Side-chain changes in a nanobody modelled against a bacterial GIY-YIG domain-containing protein

The starting design was a nanobody (VHH) that lay against the strands of a bacterial GIY-YIG domain-containing protein and reached a neighbouring helix. All structures and binding outcomes here were computed, and none was checked by experiment. Residues are numbered sequentially along each chain, not by an antibody scheme.

Target: MAEEKTWWLYIVETESGKLYTGITTDVDRRFHEHFDKNNSRGAKFFRSDPAKAVVYTEPCVDRADASKREYVVKKMSRLKKTQMIAGT

Starting design: QVQLVESGGGLVQAGGTLKLSCAASGSISSLLDMAWYRQAPGKQRELVASINRNGKAHYADSVKGRFTISKDNAENTLYLRMNSLKPEDTAVYYCKAMRASRGGISTYWGQGTQVTVSS

In silico complex, binder last:
């Protein structure tokens, strides 16, 4: 049987406290790509504001669901994102 | 710094029900999500179900409609209710937790609990 891949929406907090939203099938691998300054696969967002930690994860049904969630979350205000991260 | 202890495994007839528990302790305030994985002999460990801190759940296709993941935040305990069990569900079931940490994610695993489904 083909192995199933879970899609995740995740949020990374930067050293300056900014929040970056992404999707992936492997949150730990993707975070390390962002974290490693020598890794060209990391998002340009982190070049001047280093990744600090993953602060939120959310499982998604498939890639299409993850993409829809990413769009919605990227549009959220900082207050709304912070409330979601804290679970309030 | 997170400890996970599974319980509730055992031998059950096909069509039966089991409920697995995973008690979490230690530095648990920064947990992101928890999950159940399973590994049958000769197979790779596979995700069964996951649940995030907000209660949003995901299930592998092979268990949808039969298994329910839930979490009791007051007791810091993860559950997996398994209905309509099949011999194909026979495996060691592992609890997993991901914890936010500086510089990454810390992943913690329980010791596993054996589930055996006989026909």
């Amino acid at each position: 049987m083909a192995e199933e891949k879970t899609w995740w929406l995740y949020i990374v907090e930067t050293e300056s406290g900014k929040l970056y939203t992404g999707i992936t099938t492997d949150v730990d691998r993707r975070f390390h790509e962002h974290f490693d300054k020598n890794n060209s696969r990391g998002a340009k967002f982190f070049r001047s504001d280093p990744a600090k930690a993953v602060v939120y994860t959310e499982p998604c049904v498939d890639r299409a669901d993850a993409s829809k969630r990413e769009y919605v979350v990227k549009k959220m205000s900082r207050l709304k994102k912070t409330q979601m991260i804290a679970g309030t | 710094q997170v400890q996970l202890v599974e319980s509730g495994g055992g031998l059950v007839q096909a069509g039966g029900t089991l409920k697995l528990s995973c008690a979490a302790s230690g530095s648990i305030s920064s947990l992101l999500d928890m999950a159940w994985y399973r590994q049958a002999p000769g197979k790779q460990r596979e995700l069964v179900a996951s649940i995030n801190r907000n209660g949003k759940a995901h299930y592998a296709d092979s268990v949808k409609g039969r298994f329910t993941i839930s979490k009791d935040n007051a007791e810091n305990t993860l559950y997996l209710r398994m209905n309509s069990l099949k011999p194909e569900d026979t495996a060691v079931y592992y609890c997993k937790a991901m914890r936010a940490s500086r510089g990454g994610i810390s992943t913690y695993w329980g010791q596993g609990t054996q589930v055996t489904v006989s026909s």

In CDR1, L32 packed on target V54 and V55, while D33 packed on target W8 and hydrogen-bonded to target T57. CDR2 followed the same strand, with N52 and N54 hydrogen-bonded to target Y56, K56 paired with target E58, and H58 resting on target T6 and P59. In CDR3, R102 formed a salt bridge with target E15, G103 bonded to the backbone of target K52, and I105 packed on target V27, D28 and V54. This design was the first lead, and every change named below was made in the binder.

Round 1. N52K/G103Y/G104L altered an asparagine bonded to target Y56 and T57, the glycine bonded to target K52, and a glycine that grazed target F31. Predicted binding was much weaker, and the starting design was kept. No reliable pose emerged. Three larger side chains may have crowded the interface, but their effects could not be separated.

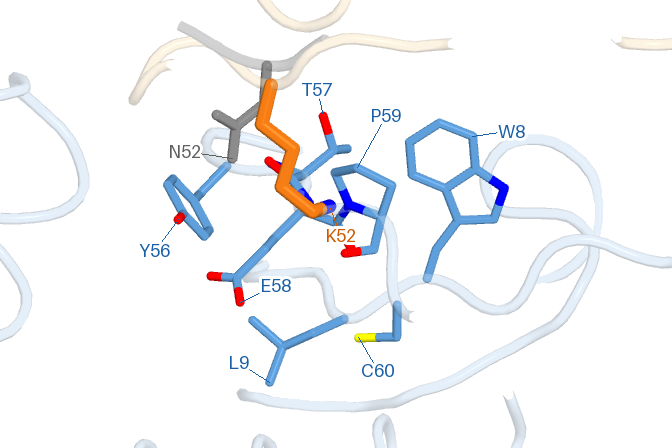
N52K laid onto the earlier design's pose near target Y56, T57, E58 and P59, with the old side chain gray, the new one orange and target residues blue. Throughout, dashed lines are the polar contacts of just the one model drawn; only those that persist from model to model count as bonds in the text.

Round 2. S101R replaced a CDR3 serine that lay just within reach of target K52 and A53. Predicted affinity increased, and the variant became the current lead. The arginine made the same faint contacts, so they did not explain the gain.

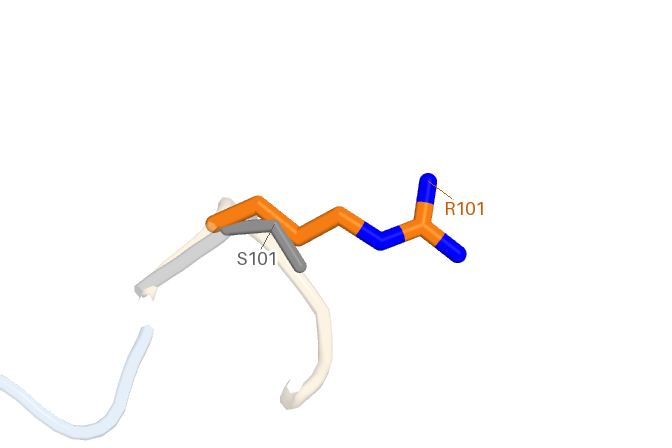
S101R, with no target residue close enough to be drawn.

Round 3. G104R put a long, charged side chain on the glycine that grazed target F31. The change was predicted to weaken binding sharply and was dropped. The variant had no dependable pose from which to read a cause.

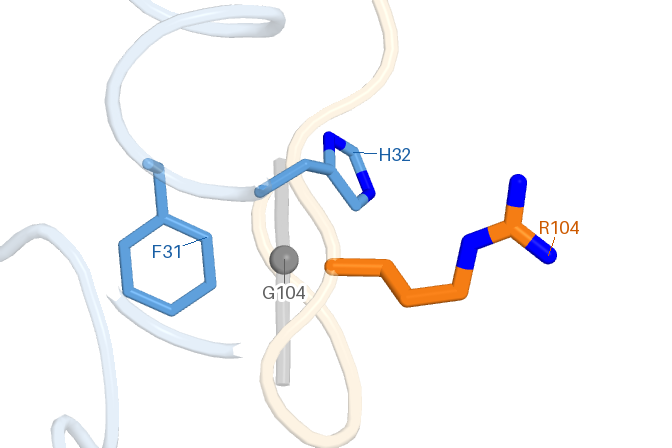
G104R beside target F31 and H32.

Round 4. D33S/N52G/N54S shortened three polar residues that hydrogen-bonded to target Y56, T57 and M84. Predicted binding was weaker, so the lead stood. S33 still packed on target W8 but lost the T57 bond, G52 and S54 made only glancing contacts, and K56 lost its bond to the backbone of target P59. New contacts from L32 to target T57 and from H58 to target V61 apparently did not make up for the lost polar network.

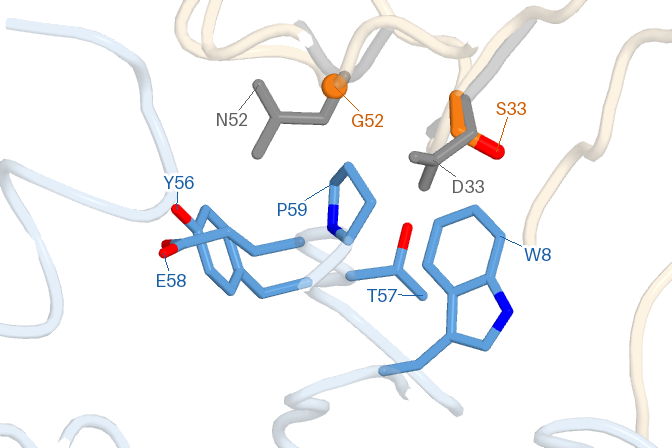
N52G and D33S with target W8, Y56, T57, E58 and P59.

Round 5. G103T added a branched side chain where the binder's backbone bonded to that of target K52. Predicted affinity decreased, and the glycine was retained. The pose was uncertain. Glycine adopts backbone angles that threonine reaches poorly, which may have mattered in this loop.

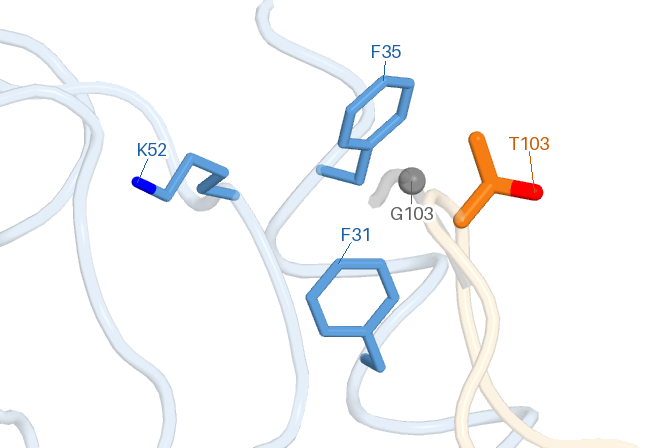
G103T near target F31, F35 and K52.

Round 6. D33E/N52M/R101Q lengthened the aspartate bonded to target T57, replaced the asparagine bonded to target Y56 and T57, and removed a charge near target K52. The set was predicted to be very harmful and was discarded. No convincing pose was found. Methionine cannot reproduce an amide's hydrogen bonds, a plausible contributor that this round did not isolate.

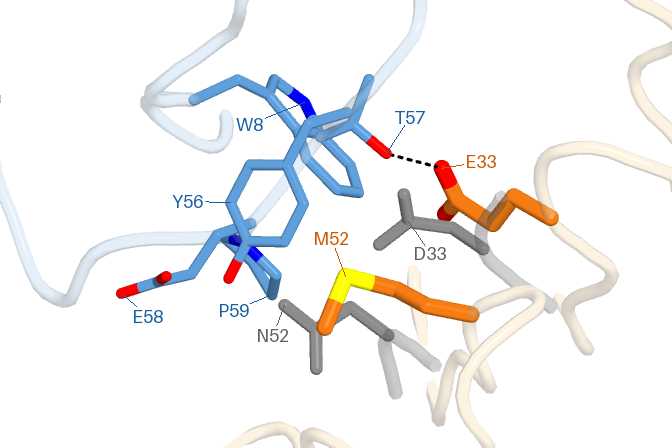
N52M and D33E with target W8, Y56, T57, E58 and P59.

Round 7. L32T placed a smaller, more polar residue at the CDR1 site packed against target V54 and V55. Predicted affinity fell steeply, leaving the lead unchanged. The complex could not be placed reliably. Threonine probably covered this nonpolar patch less well than leucine.

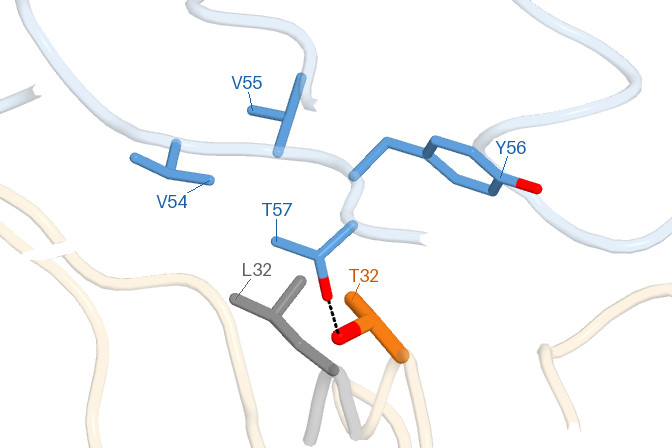
L32T beside target V54, V55, Y56 and T57.

Round 8. L32W put a large aromatic ring against the same target valines. It was predicted to weaken binding greatly and was not kept. Again there was no trustworthy pose. Together with round 7, this suggested that the site needed leucine's size and shape as well as its hydrophobicity.

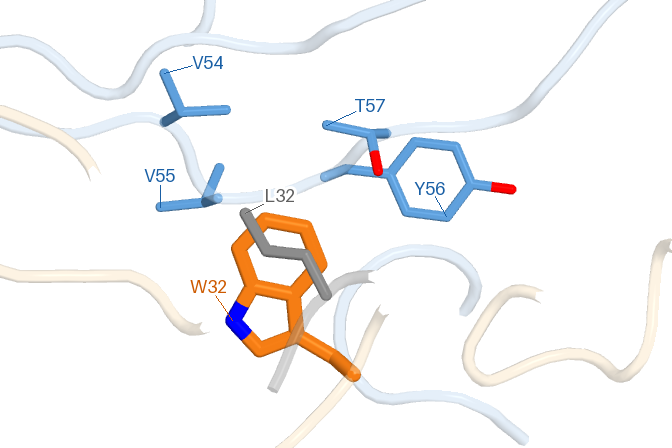
L32W beside target V54, V55, Y56 and T57.

Round 9. K56R/A100G/G104R changed the lysine that paired with target E58 and bonded to the P59 backbone, along with CDR3 residues that skimmed target V54 and F31. The combination was predicted to strengthen binding and became the current lead. R56 kept the salt bridge, lost the P59 bond and packed on target R69 despite their like charges, while D33 gained packing on target T57. G100 and R104 remained marginal contacts. No single change could be credited, but since G104R alone had been unfavorable, its effect seemed to depend on the accompanying changes.

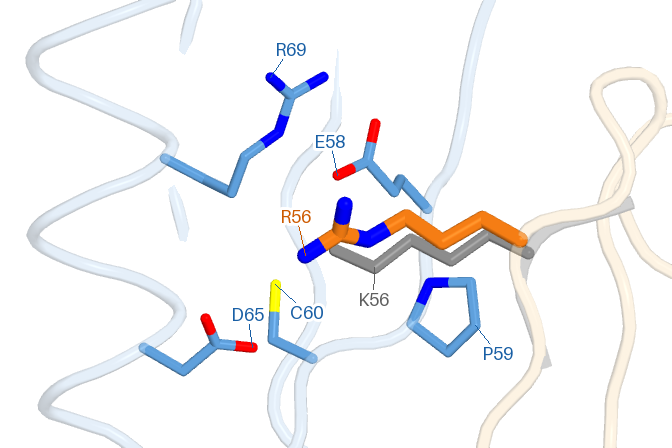
K56R with target E58, P59, C60, D65 and R69.

Round 10. A57T enlarged a CDR2 residue that brushed target P59. The change was predicted to be harmless, but offered no advantage and was not carried forward. The threonine's contact was equally slight, consistent with a position at the rim of the interface.

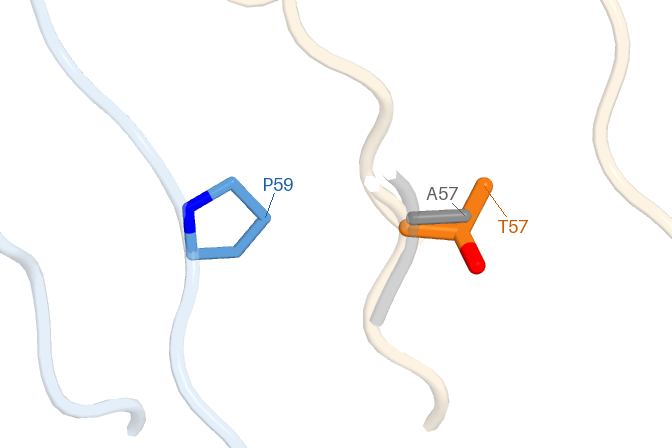
A57T next to target P59.

Round 11. R53Y/N54H/G103D replaced an arginine bonded to the backbone of target I85, the asparagine bonded to target Y56 and M84, and the glycine bonded to target K52. Predicted binding was far weaker, and the lead was retained. No pose was reliable. Any of these hydrogen-bonding sites could have been disturbed.

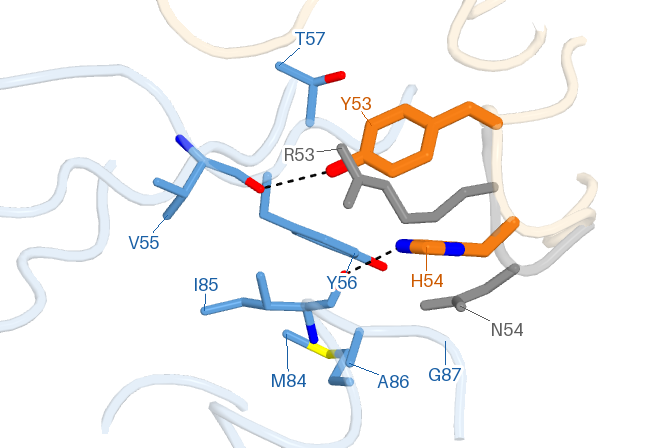
N54H and R53Y near target Y56, M84, I85 and G87.

Round 12. R53L changed only the arginine bonded to the backbone of target I85. Predicted affinity decreased sharply, so the arginine stayed. The pose was unresolved, but leucine has no side-chain donor for a backbone carbonyl, and losing that bond was a likely cause.

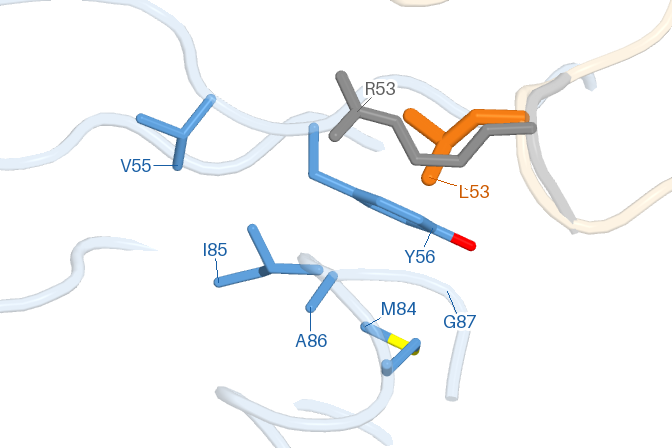
R53L laid onto the earlier design's pose near target Y56, M84, I85 and G87.

Round 13. R102L/G103N/I105P rewrote the CDR3 residues that paired with target E15, bonded to target K52 and packed on target V27, D28 and V54. This was predicted to weaken binding severely and was set aside. L102 lost the salt bridge, N103 kept the backbone bond and reached target F35, and P105 packed on target F31 and V54. M98 gained contact with target V27, but L32, D33 and R53 each lost a contact. The new packing probably could not offset losses spread across the interface.

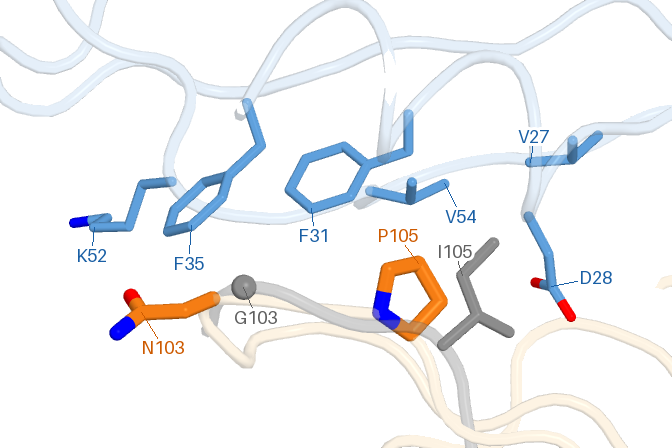
I105P and G103N with target V27, D28, F31, F35, K52 and V54.

Round 14. R104W exchanged the arginine at the edge of target F31 for an aromatic residue. Predicted binding was about the same, and the lead kept R104. Tryptophan also only grazed F31, so its ring apparently found no useful packing.

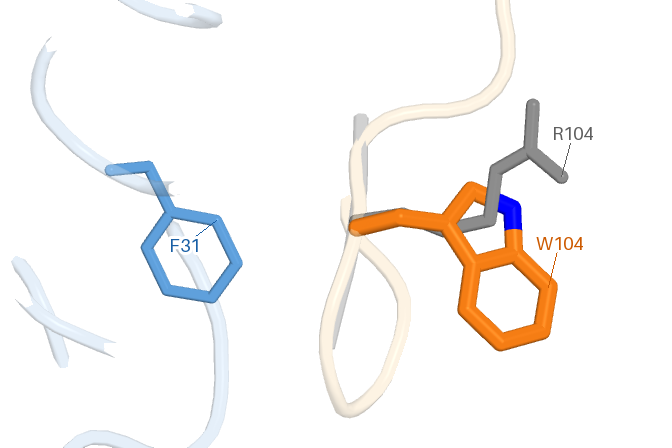
R104W near target F31.

Round 15. S50L/N54L/I105H altered a serine lying loosely by target W8 and P59, the asparagine bonded to target Y56 and M84, and the isoleucine packed on target V27, D28 and V54. The changes were predicted to be strongly harmful and were not adopted. No dependable pose resulted. Putting a nonpolar residue at a polar site and a polar one at a largely nonpolar site may both have contributed.

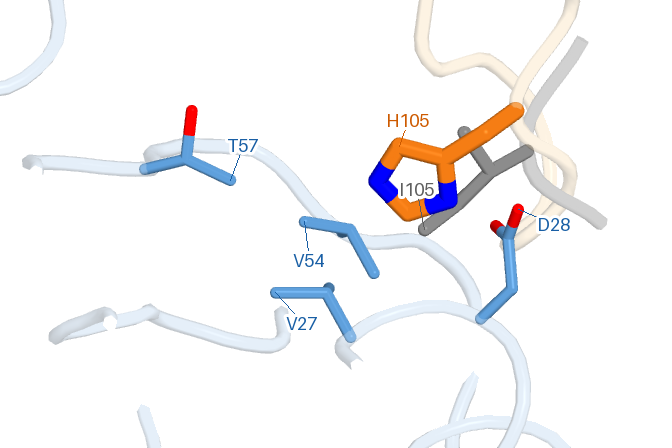
I105H with target V27, D28, V54 and T57.

Round 16. M98R replaced a CDR3 methionine that had no consistent contact with the target. Predicted affinity increased greatly, and the variant became the current lead. R98 formed a salt bridge with target D28. In addition, L32 gained packing on target T57, S50 on target W8 and I105 on target F31, while D33 lost its packing on T57. The new charge pair probably anchored CDR3 to the helix and helped the surrounding residues settle.

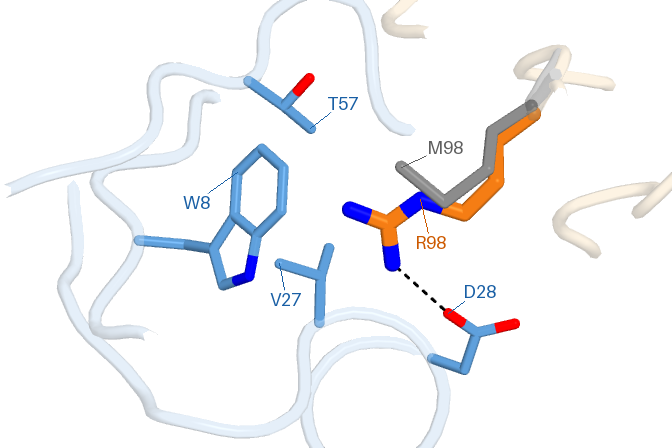
M98R with target W8, V27, D28 and T57.

Round 17. S50T/G100A/R104T changed the serine packed on target W8 and two residues that skimmed target V54 and F31. Predicted affinity was essentially unchanged, so the lead stood. T50 added packing on target P59 and R53 bonded to the backbone of target V55, but I105 lost target F31. These shifts may have balanced out, with A100 and T104 still peripheral.

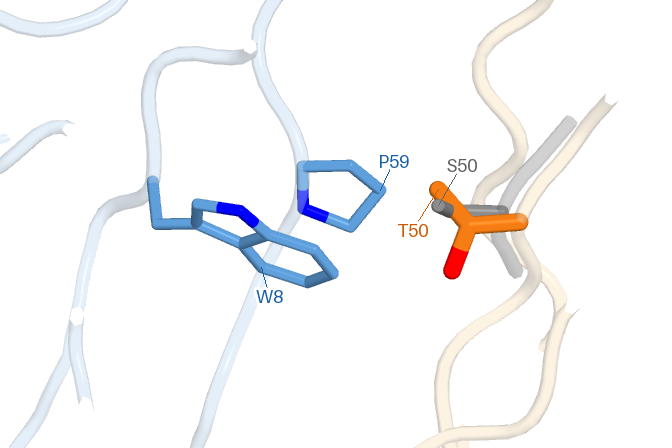
S50T beside target W8 and P59.

Round 18. N54W/G103V/R104Q replaced the asparagine bonded to target Y56 and M84, the glycine bonded to target K52, and the arginine near target F31. Predicted binding was much weaker, and none of the changes was kept. W54 packed on target Y56 and I85 through G87 and bonded to the M84 and I85 backbones, but the Y56 hydrogen bond disappeared. V103 packed on target F35 without the K52 bond, and Q104 stayed marginal. R53 gained a bond to target V55, while I105 lost target F31. The lost interactions possibly mattered more than the added surface.

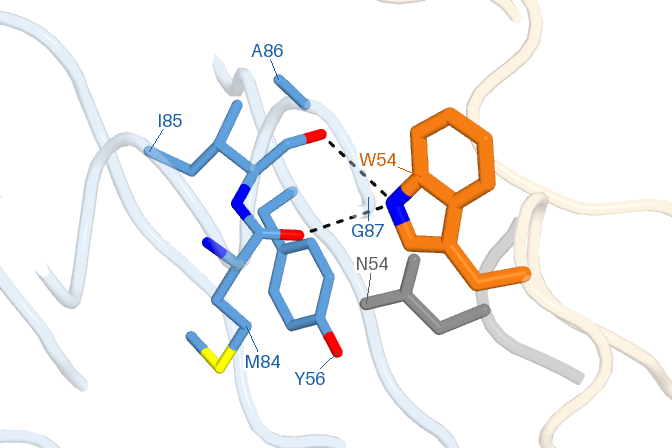
N54W with target Y56, M84, I85, A86 and G87.

Round 19. R56H replaced the arginine that paired with target E58 and lay against target R69. The change was predicted to be neutral and was not taken up. H56 packed on target E58 and P59, giving up both the salt bridge and the nearby like charge. Those two effects may have roughly cancelled.

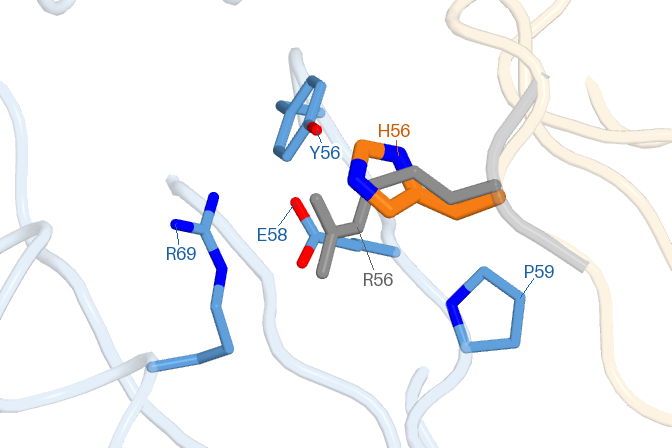
R56H with target Y56, E58, P59 and R69.

The best design was the one from round 16, carrying K56R/M98R/A100G/S101R/G104R. Its interface was modelled with confidence, and its predicted binding was far stronger than that of the starting design.

Final design: QVQLVESGGGLVQAGGTLKLSCAASGSISSLLDMAWYRQAPGKQRELVASINRNGRAHYADSVKGRFTISKDNAENTLYLRMNSLKPEDTAVYYCKARRGRRGRISTYWGQGTQVTVSS

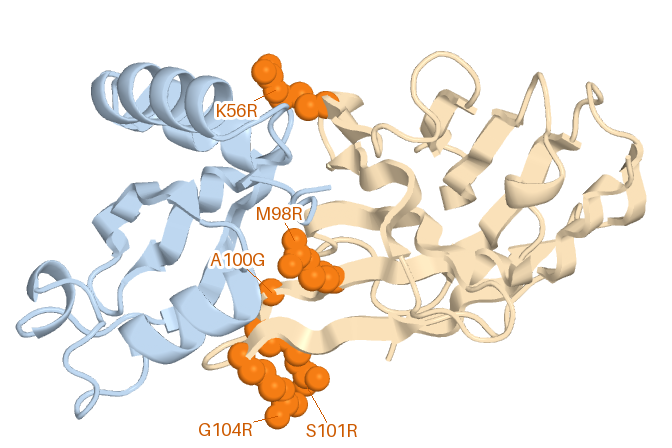
The whole final complex, with the target pale blue, the binder pale orange and side chains that differ from the start shown as orange spheres.

For this target, the predictions favored a close fit along the V54 to P59 strand, supported by charge pairs from CDR3. On the binder, that meant leucine at 32, an arginine at 53 able to bond to the target backbone, and an arginine at 98 opposite target D28, the clearest single gain. Glycine was preferred at 103, beside target K52. The results also supported keeping the short polar D33, N52 and N54, the R102 salt bridge to target E15, and the nonpolar I105, although these were only changed in combinations. Arginine at 101 was favored for no evident structural reason.

Binder positions 50, 56, 57 and 100 tolerated the modest alternatives tried in the later leads, and 104 accepted varied side chains, though only in some backgrounds. The predictions argued against shrinking or enlarging L32, making position 53 nonpolar, adding a side chain at 103, and trading established hydrogen bonds for bulk.